Editing a nanobody against 6-carboxy-5,6,7,8-tetrahydropterin synthase, one residue at a time

The target is 6-carboxy-5,6,7,8-tetrahydropterin synthase, and the binder is a nanobody; residues are numbered sequentially along each chain.

Target sequence: MFRITKEFHFSASHQLTHLPPDHQCARLHGHNYVVVVELAAKELNSDGFVRDYHELKPLKDYIDGTFDHRHLNDVLDGYSTAENMAKHFYDWCHARWPEVAAVKVSETPKTWAEYRP

Starting nanobody: EVQLVESGGGLVQPGGSLRLSCVGSGRTVDHYRMGWYRQAPGQEPEFLARIGLFGITNYADSVKGRFTISRDLAKSTVYLQMDYLKPEDTAVYYCNARSRALGEEAWGQGTQVTVSS

The two are predicted to dock like this:
């Protein structure tokens, strides 16, 4: 099984309003998000790739147009947890590229949430 | 800016089903909270269903259990499956795309649904 990953970055603010008011995440705050997309295949294509990395440009464009420098409460219909965002980006990517095996999202350098079906 | 085109309306007998489709072009529907509304003659538009970027759905009480909103991300298409149709469901049905983050709202041209024996 061959696996490749690509990182995408954006900055956004959000508020997790379902949490108790004294919880720090219930206050307006921001993160530098990292989105890592994993693609996997048992066999490589004729160029020797799982998928050419630059074919993932539509995801960069989606992130830049919809998420970057935005307030996520105005973007998303649910709680903007890293877990929910990982599943969202997985669904978005897998609909376009069947080799997509997982997405993980980071809000801080030390913490990651992954969606892997 | 997204352009929306509805299809799938028509004449159907009471108890029947129809599936409405809404295709987004220009900007794909996955940038927006998508919704369905209807308007009968002489009445205000009525909210029916919506689906956000995370895929969370909401329904008006009048249609809950009978109507299902869904989407196909790869086809930039949103659907309204309508089951157990009644004469009071007769109206023009509109697709709507909204994003507070982008400052955008768009409507389709509408498709007529007539429920009559």
């Amino acid at each position: 099984m061959f696996r490749i990953t690509k990182e995408f970055h954006f900055s956004a603010s959000h508020q997790l309003t379902h949490l108790p008011p004294d919880h720090q995440c219930a206050r307006l705050h921001g993160h530098n998000y990292v989105v890592v997309v994993e693609l996997a295949a048992k066999e490589l294509n004729s160029d020797g790739f799982v998928r050419d990395y630059h074919e993932l440009k539509p995801l960069k464009d989606y992130i830049d147009g919809t998420f970057d420098h935005r307030h996520l409460n105005d973007v998303l219909d649910g709680y903007s947890t890293a877990e929910n965002m990982a599943k969202h980006f997985y669904d978005w990517c897998h609909a376009r590229w069947p080799e997509v095996a997982a997405v993980k999202v980071s809000e801080t350098p030390k913490t990651w949430a992954e969606y892997r079906p | 800016e997204v352009q929306l085109v509805e299809s799938g309306g028509g004449l159907v007998q009471p108890g029947g089903s129809l599936r409405l489709s809404c295709v987004g072009s220009g900007r794909t529907v996955d940038h927006y909270r998508m919704g369905w509304y209807r308007q009968a003659p002489g009445q205000e538009p009525e909210f029916l269903a919506r689906i956000g970027l995370f895929g969370i759905t909401n329904y008006a009480d009048s249609v809950k259990g009978r109507f299902t909103i869904s989407r196909d991300l790869a086809k930039s298409t949103v659907y309204l499956q309508m089951d157990y149709l009644k004469p009071e469901d007769t109206a023009v049905y509109y697709c709507n795309a909204r994003s507070r983050a982008l400052g955008e709202e768009a409507w389709g041209q509408g498709t007529q649904v007539t429920v009559s024996s």

Every structure and every binding effect described here is a computational prediction, not a measurement.

1. If you put tryptophan in place of Phe54 in this binder, binding to the target is predicted to go down. Phe54 sits in the second binding loop, CDR2. Its ring rests against the target's Leu76, Gly78, Ser80, Asn84, Met85 and His88, while its backbone hydrogen-bonds to Asp77. With tryptophan, the model no longer settles on a placement it trusts, so there are no new contacts to read. Tryptophan is also aromatic but larger, and the likely problem is that this crowded spot has no room for the extra bulk. The starting design remains the current lead.

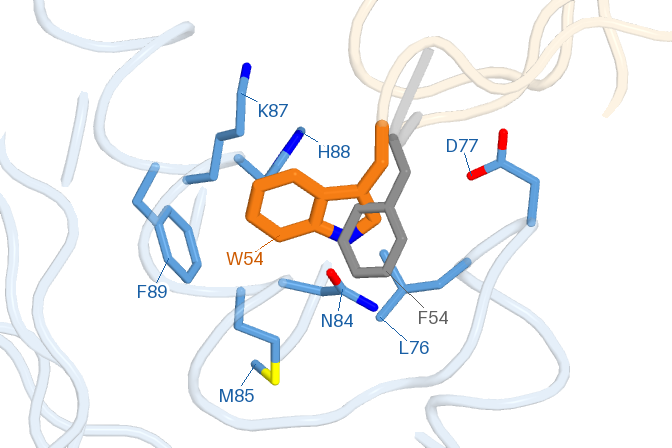
Tryptophan in place of the binder's Phe54, with the old side chain in gray, the new one in orange and target residues including Leu76, Asp77, Met85 and His88 in blue. Throughout, dashed lines are the polar contacts of just the one model drawn; the discussion ignores those that don't recur across predictions.

2. Predicted binding verdict, tyrosine in place of Asp30 in the binder: worsened. Asp30 lies in CDR1, the first binding loop. It forms a salt bridge with the target's Arg96, hydrogen-bonds to Trp92 and lies against that ring, and its backbone hydrogen-bonds to Tyr62. The tyrosine mutant gives no dependable interface to compare. Tyrosine is much bulkier than aspartate and has no negative charge to offer Arg96; the bulk may be the larger problem, though the contacts can't settle it. Asp30 stays in the lead.

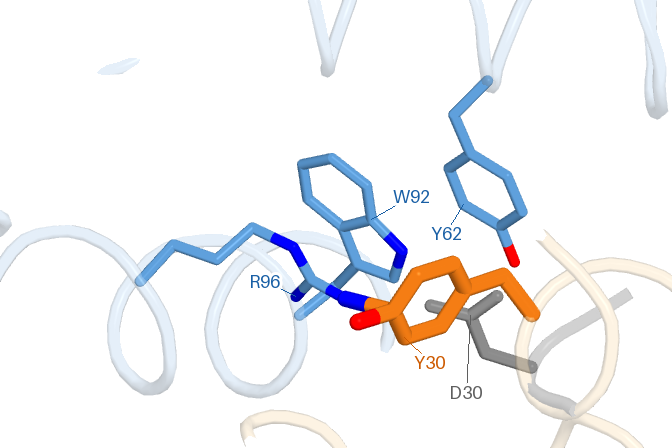
Tyrosine in place of the binder's Asp30, shown near the target's Tyr62, Trp92 and Arg96.

3. If asparagine in place of His31 is made, the binder is expected to bind the target about equally well. His31, also in CDR1, lies against the target's Tyr62 and hydrogen-bonds to Thr66. Asparagine keeps the Tyr62 contact but hydrogen-bonds to Trp92 instead of Thr66. Elsewhere, the binder's Ala74 loses its contact with Ala95, and its Ala101 loses its contact with Asp74. Both side chains are polar and can hydrogen-bond, so one such bond probably stands in for the other. With no predicted gain, the edit is not carried forward.

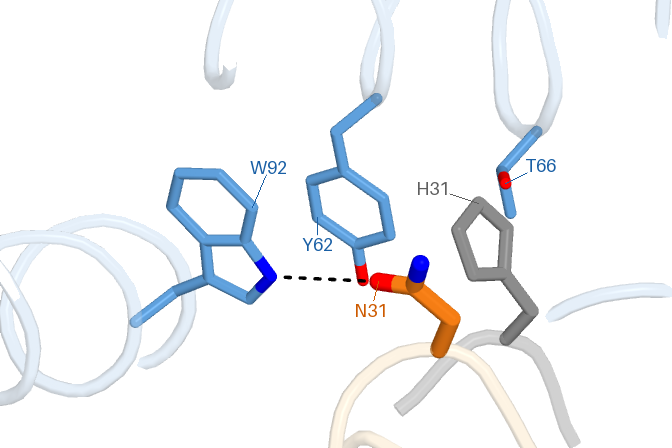
Asparagine in place of the binder's His31, shown with the target's Tyr62, Thr66 and Trp92.

4. Applied to the current lead, lysine in place of Arg100 is predicted to favor binding. Residue 100 is in CDR3, the third binding loop. Arg100 makes only slight contact with the target's Asp74, whereas Lys100 rests against that aspartate and forms a salt bridge with it. The backbones of the neighboring Ala101 and the target's Asp74 also become hydrogen-bonded. One change looks unhelpful: the binder's Arg27 comes close to the target's Arg96, which has the same charge. Arginine and lysine are both positive, so the gain probably comes from lysine actually engaging Asp74, not from a new charge. Lys100 is carried forward.

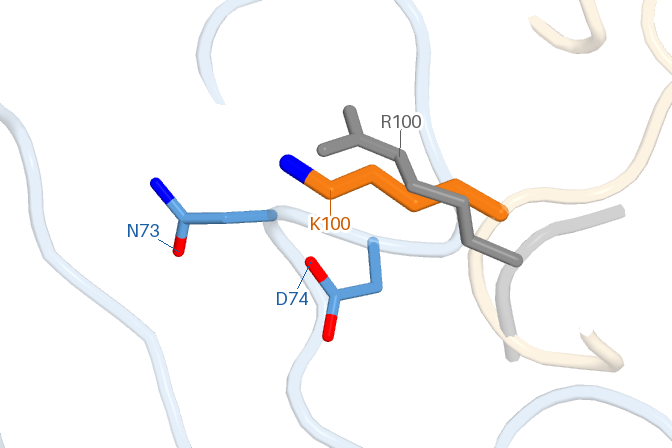
Lysine in place of the binder's Arg100, shown beside the target's Asn73 and Asp74.

5. Isoleucine in place of Leu53, predicted binding outlook: strongly negative. Leu53 is in CDR2, next to Phe54. Its side chain lies against the target's Leu76 and His88, and its backbone hydrogen-bonds to Asp77 and His88. Once isoleucine is in, the modelled interface can't be relied on. The two side chains have the same number of atoms and are similarly greasy, differing mainly in where they branch. That suggests side-chain shape matters here, beyond simply being hydrophobic. Leu53 stays.

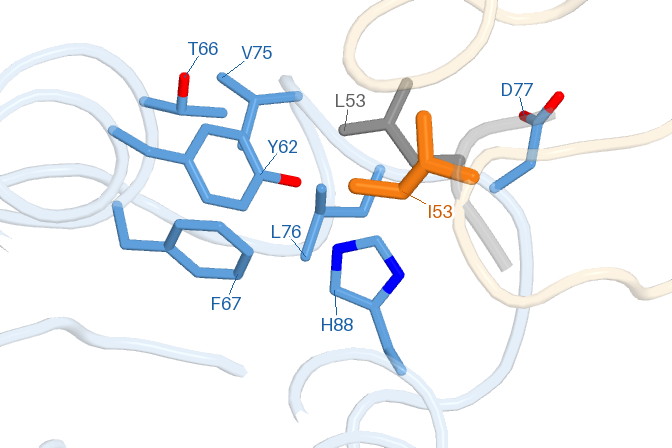
Isoleucine in place of the binder's Leu53, shown with target residues including Leu76, Asp77 and His88.

6. If you put serine in place of His31 in this binder, binding to the target is predicted to go up. In the current lead, His31 lies against the target's Tyr62 and hydrogen-bonds to Thr66. Ser31 keeps the Thr66 hydrogen bond and now rests against Thr66 instead of Tyr62. The binder's Leu73, in the framework, gains a backbone hydrogen bond to Arg96, and Arg27 is no longer crowded against that like-charged residue. Phe54 gives up its contact with Ser80. Serine is small yet still polar, which may let it keep the useful bond while taking up less space. Ser31 joins Lys100 in the lead.

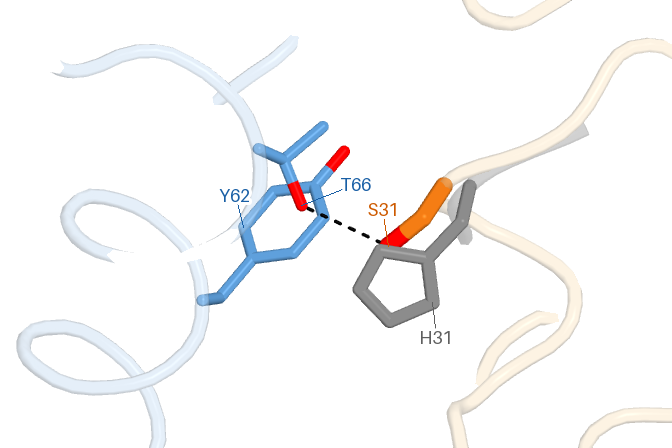
Serine in place of the binder's His31, shown with the target's Tyr62 and Thr66.

7. Predicted binding verdict, tyrosine in place of Phe54 in the binder: much worse. Phe54 still lies against the target's Leu76, Gly78, Asn84, Met85 and His88, with its backbone hydrogen-bonded to Asp77. The tyrosine mutant leaves the model without a convincing arrangement. Tyrosine is essentially phenylalanine plus a hydroxyl group, so the likely fault is that added polar bulk, in a site lined partly by the greasy Leu76 and Met85. Phe54 is retained.

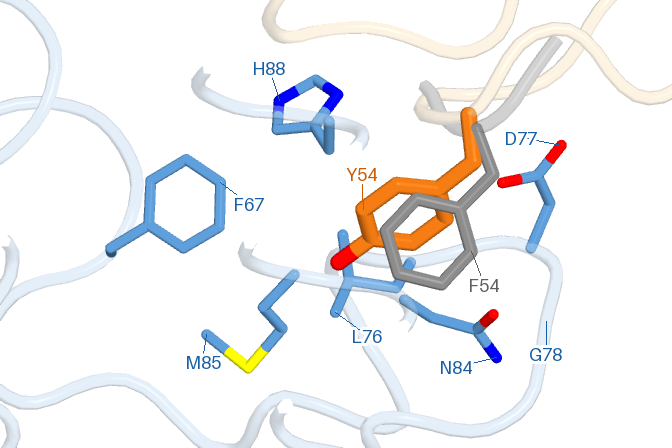
Tyrosine in place of the binder's Phe54, shown with target residues including Leu76, Asp77, Met85 and His88.

8. If aspartate in place of Ile56 is made, the binder is expected to bind the target far worse. Ile56, toward the end of CDR2, lies against the target's Asp77 and hydrogen-bonds to it through its backbone. Asp56 loses both contacts and touches Gly78 instead. At the other end of the interface, Arg27 gains contact with Arg96, despite their like charges, and a hydrogen bond to the backbone of Ala95. Asp30, however, loses its hydrogen bonds to Tyr62 and Trp92 and its packing on Tyr62. The probable cause is charge: the edit puts a second negative group beside Asp77. Ile56 stays.

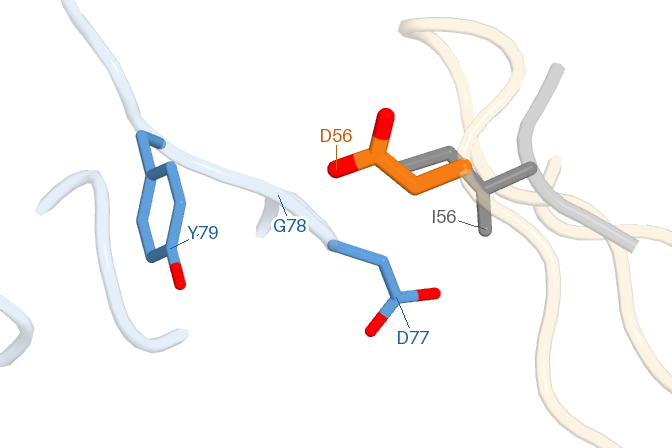
Aspartate in place of the binder's Ile56, shown with the target's Asp77, Gly78 and Tyr79.

9. Applied to the current lead, glycine in place of Asp30 is predicted to favor binding. Asp30 appears well occupied: it has a salt bridge with the target's Arg96, a hydrogen bond to Trp92, contact with the Tyr62 and Trp92 rings, and a backbone hydrogen bond to Tyr62. Gly30 keeps only faint contact with Tyr62, His88 and Trp92. Its neighbors shift, though. Arg27 now lies against Arg96, while Ser31 trades its Thr66 contacts for packing on Tyr62 and a hydrogen bond to Trp92. Leu73 loses its backbone hydrogen bond to Arg96. Glycine's small size may make room for these neighbors, but the contact changes don't fully explain the gain. The lead now carries Lys100, Ser31 and Gly30.

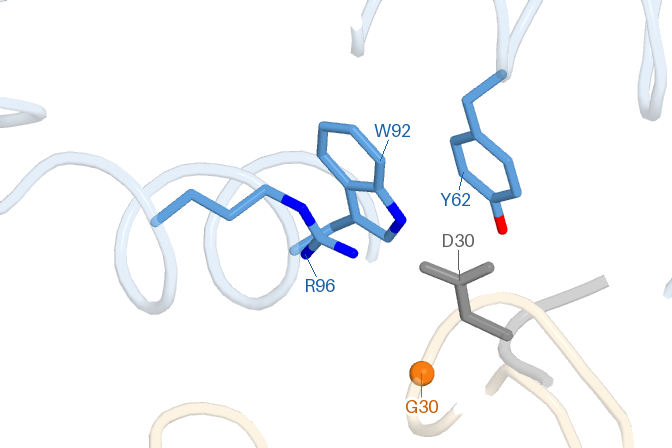
Glycine in place of the binder's Asp30, shown with the target's Tyr62, Trp92 and Arg96.

10. Asparagine in place of Phe54, predicted binding outlook: strongly negative. The phenylalanine ring still covers the target's Leu76, Gly78, Asn84, Met85 and His88, and the backbone at 54 holds Asp77. With asparagine, no trustworthy interface emerges. Asparagine is smaller and polar and has no aromatic ring, so it probably can't replace the greasy surface that phenylalanine offers Leu76 and Met85. The lead is unchanged.

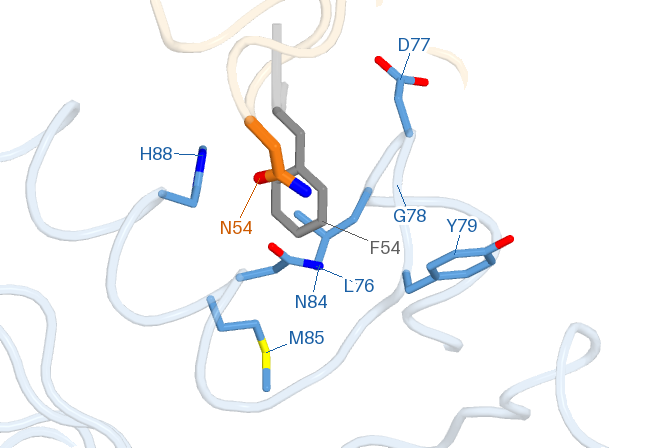
Asparagine in place of the binder's Phe54, shown with target residues including Leu76, Asp77, Asn84 and Met85.

11. If you put histidine in place of Phe54 in this binder, binding to the target is predicted to go down sharply. The contacts at stake are the same: packing on the target's Leu76, Gly78, Asn84, Met85 and His88, plus the backbone hydrogen bond to Asp77. For the histidine mutant, the modelled placement is too uncertain to interpret. Histidine has an aromatic ring, but a smaller and more polar one, which probably suits the greasy part of this site poorly. Phe54 remains.

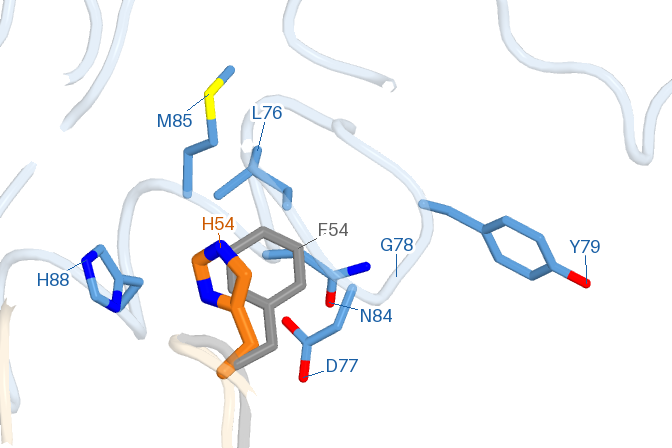
Histidine in place of the binder's Phe54, shown with target residues including Leu76, Gly78, Met85 and His88.

12. Predicted binding verdict, serine in place of Gly52 in the binder: much worse. Gly52 is in CDR2, just before Leu53, and its backbone hydrogen-bonds to the target's Asp77. The serine mutant yields no interface the model can stand behind. Serine is small, but glycine has no side chain at all, so even this modest addition may be too much here. Gly52 stays in the lead.

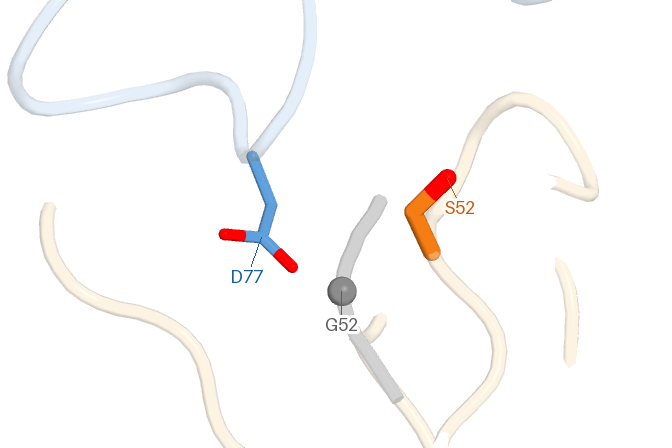
Serine in place of the binder's Gly52, shown with the target's Asp77.

13. If valine in place of Leu53 is made, the binder is expected to bind the target far worse. In the current lead, Leu53 lies against the target's Leu76, and its backbone hydrogen-bonds to Asp77 and His88. Valine leaves the predicted position of the binder unresolved. It is still greasy but shorter than leucine, so it probably fills the space beside Leu76 less well. Leucine is kept.

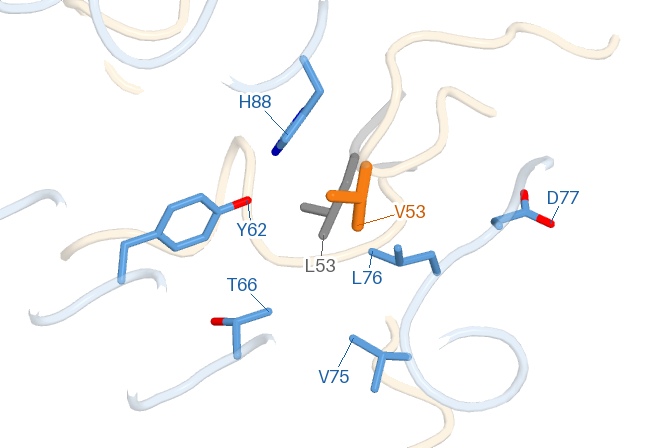
Valine in place of the binder's Leu53, shown with target residues including Leu76, Asp77 and His88.

14. Applied to the current lead, glycine in place of Leu102 is predicted to disfavor binding strongly. Leu102, in CDR3, lies against the target's Gly65. Gly102 has no lasting contact with the target, and the neighboring Ala101 also loses its packing on Thr66 and Arg70. The likely reason is simple: glycine has no side chain to cover this patch. Leu102 stays.

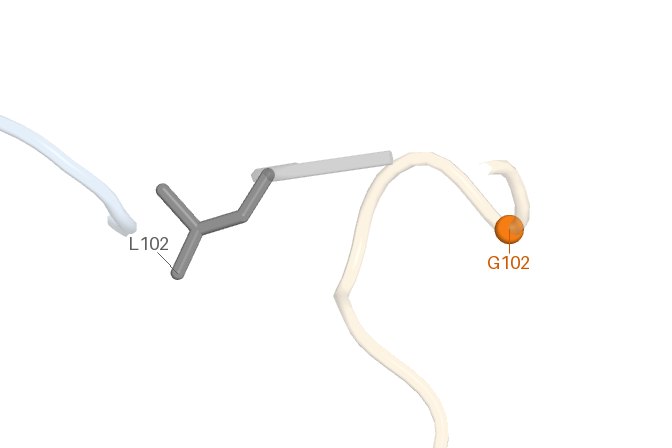
Glycine in place of the binder's Leu102, where no target residue is close enough to be drawn.

15. Serine in place of Leu53, predicted binding outlook: strongly negative. Leu53 rests on the target's Leu76, with backbone hydrogen bonds to Asp77 and His88. Ser53 still touches Leu76 and bonds to the backbone of Asp77 through both its own backbone and its side chain, but the bond to His88 is gone. The whole binder also shifts. Phe54 gains contact with Tyr79 and Ser80, and Arg33 with Asp77, while Arg27 loses Arg96 and Ser31 loses both Tyr62 and Trp92. Serine is small and polar, so it probably makes a poor substitute for leucine's greasy bulk, even with an extra hydrogen bond. The lead is unchanged.

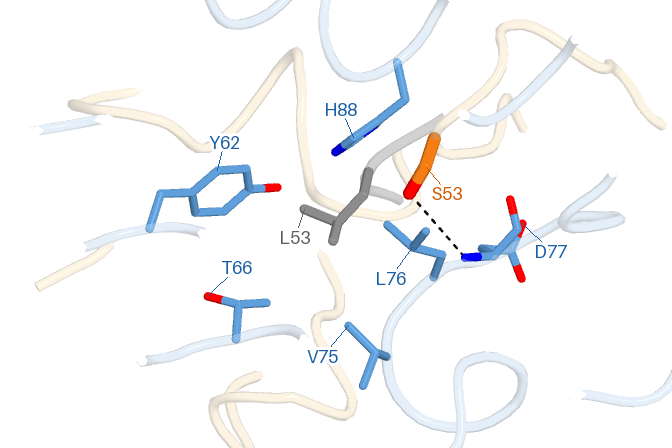
Serine in place of the binder's Leu53, shown with target residues including Leu76, Asp77 and His88.

16. If you put tyrosine in place of Ala101 in this binder, binding to the target is predicted to go down. Ala101, in CDR3, lies against the target's Thr66 and Arg70 and hydrogen-bonds to Arg70 through its backbone. Tyr101 keeps the Arg70 packing, adds contact with Asp74 and Val75, and hydrogen-bonds to Asp74. It loses Thr66 and the backbone bond to Arg70. On contacts alone this looks like a fair trade, so they don't explain the result; tyrosine's much greater size may carry a cost they don't show. Ala101 stays.

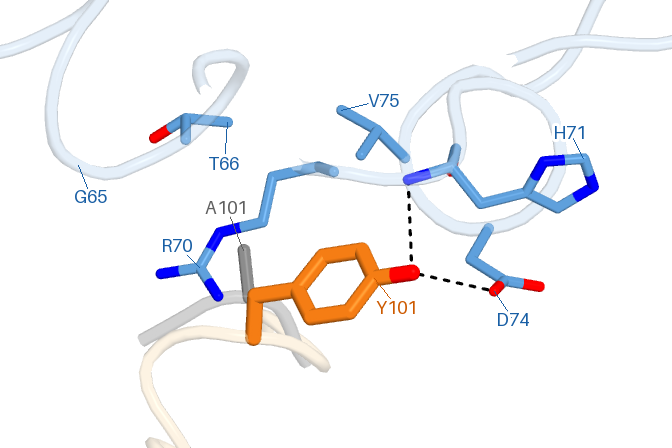
Tyrosine in place of the binder's Ala101, shown with target residues including Thr66, Arg70, Asp74 and Val75.

17. Predicted binding verdict, glycine in place of Leu53 in the binder: much worse. The lead's leucine still packs on the target's Leu76, and its backbone still reaches Asp77 and His88. The glycine mutant offers no interface firm enough to describe. Glycine removes the side chain altogether, so the packing on Leu76 has nothing to replace it, which is probably part of the loss. Leu53 is kept.

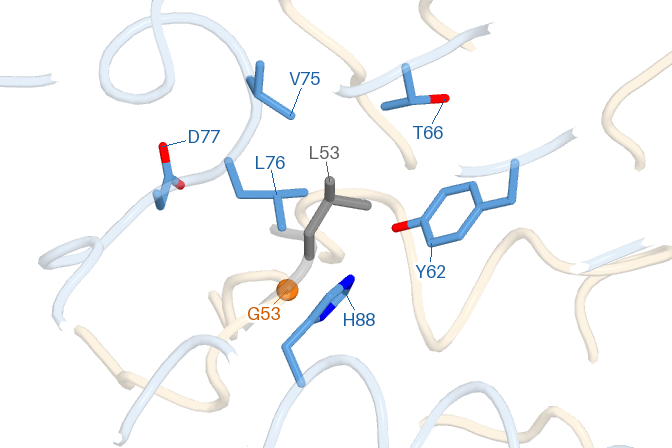
Glycine in place of the binder's Leu53, shown with target residues including Leu76, Asp77 and His88.

The best design overall is the lead that emerged from the ninth mutant. It carries lysine in place of Arg100, serine in place of His31 and glycine in place of Asp30. It is predicted to bind far better than the starting nanobody, though the model is only moderately confident in its interface.

Final nanobody: EVQLVESGGGLVQPGGSLRLSCVGSGRTVGSYRMGWYRQAPGQEPEFLARIGLFGITNYADSVKGRFTISRDLAKSTVYLQMDYLKPEDTAVYYCNARSKALGEEAWGQGTQVTVSS

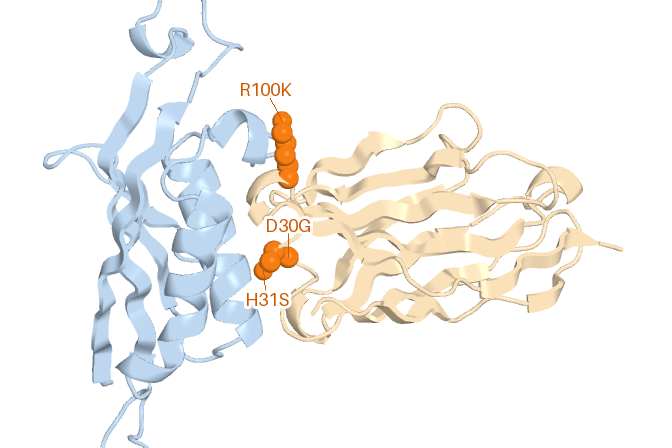
The whole final complex, with the target in pale blue, the binder in pale orange and the side chains that differ from the start as orange spheres.

What this target wants from a binder

The predictions favor leaving the core of CDR2 alone. Position 54 wants phenylalanine, whose ring covers the target's Leu76, Gly78, Asn84, Met85 and His88; larger, smaller and more polar replacements all do worse. Position 53 wants leucine specifically, since isoleucine, valine, serine and glycine are all predicted to be far worse. On either side, Gly52 is best left without a side chain, and Ile56 should not become an acid beside the target's Asp77. Only one replacement was tried at each of those two positions, so those lessons are narrower.

In CDR3, the predictions favor lysine at 100, where it can pair with the target's Asp74, a greasy leucine at 102 against Gly65, and a small alanine at 101 in preference to a bulky tyrosine.

CDR1 is where change pays off, and small residues do best. Serine at 31 is predicted to beat histidine, while asparagine only matches it. Glycine at 30 is predicted to beat aspartate, even though it gives up a salt bridge with the target's Arg96, while tyrosine, tried in an earlier version of the binder, does worse. The reasons here are less certain, because neighboring contacts shift along with each edit. The broader lesson is that a longer list of contacts does not guarantee a better predicted binder.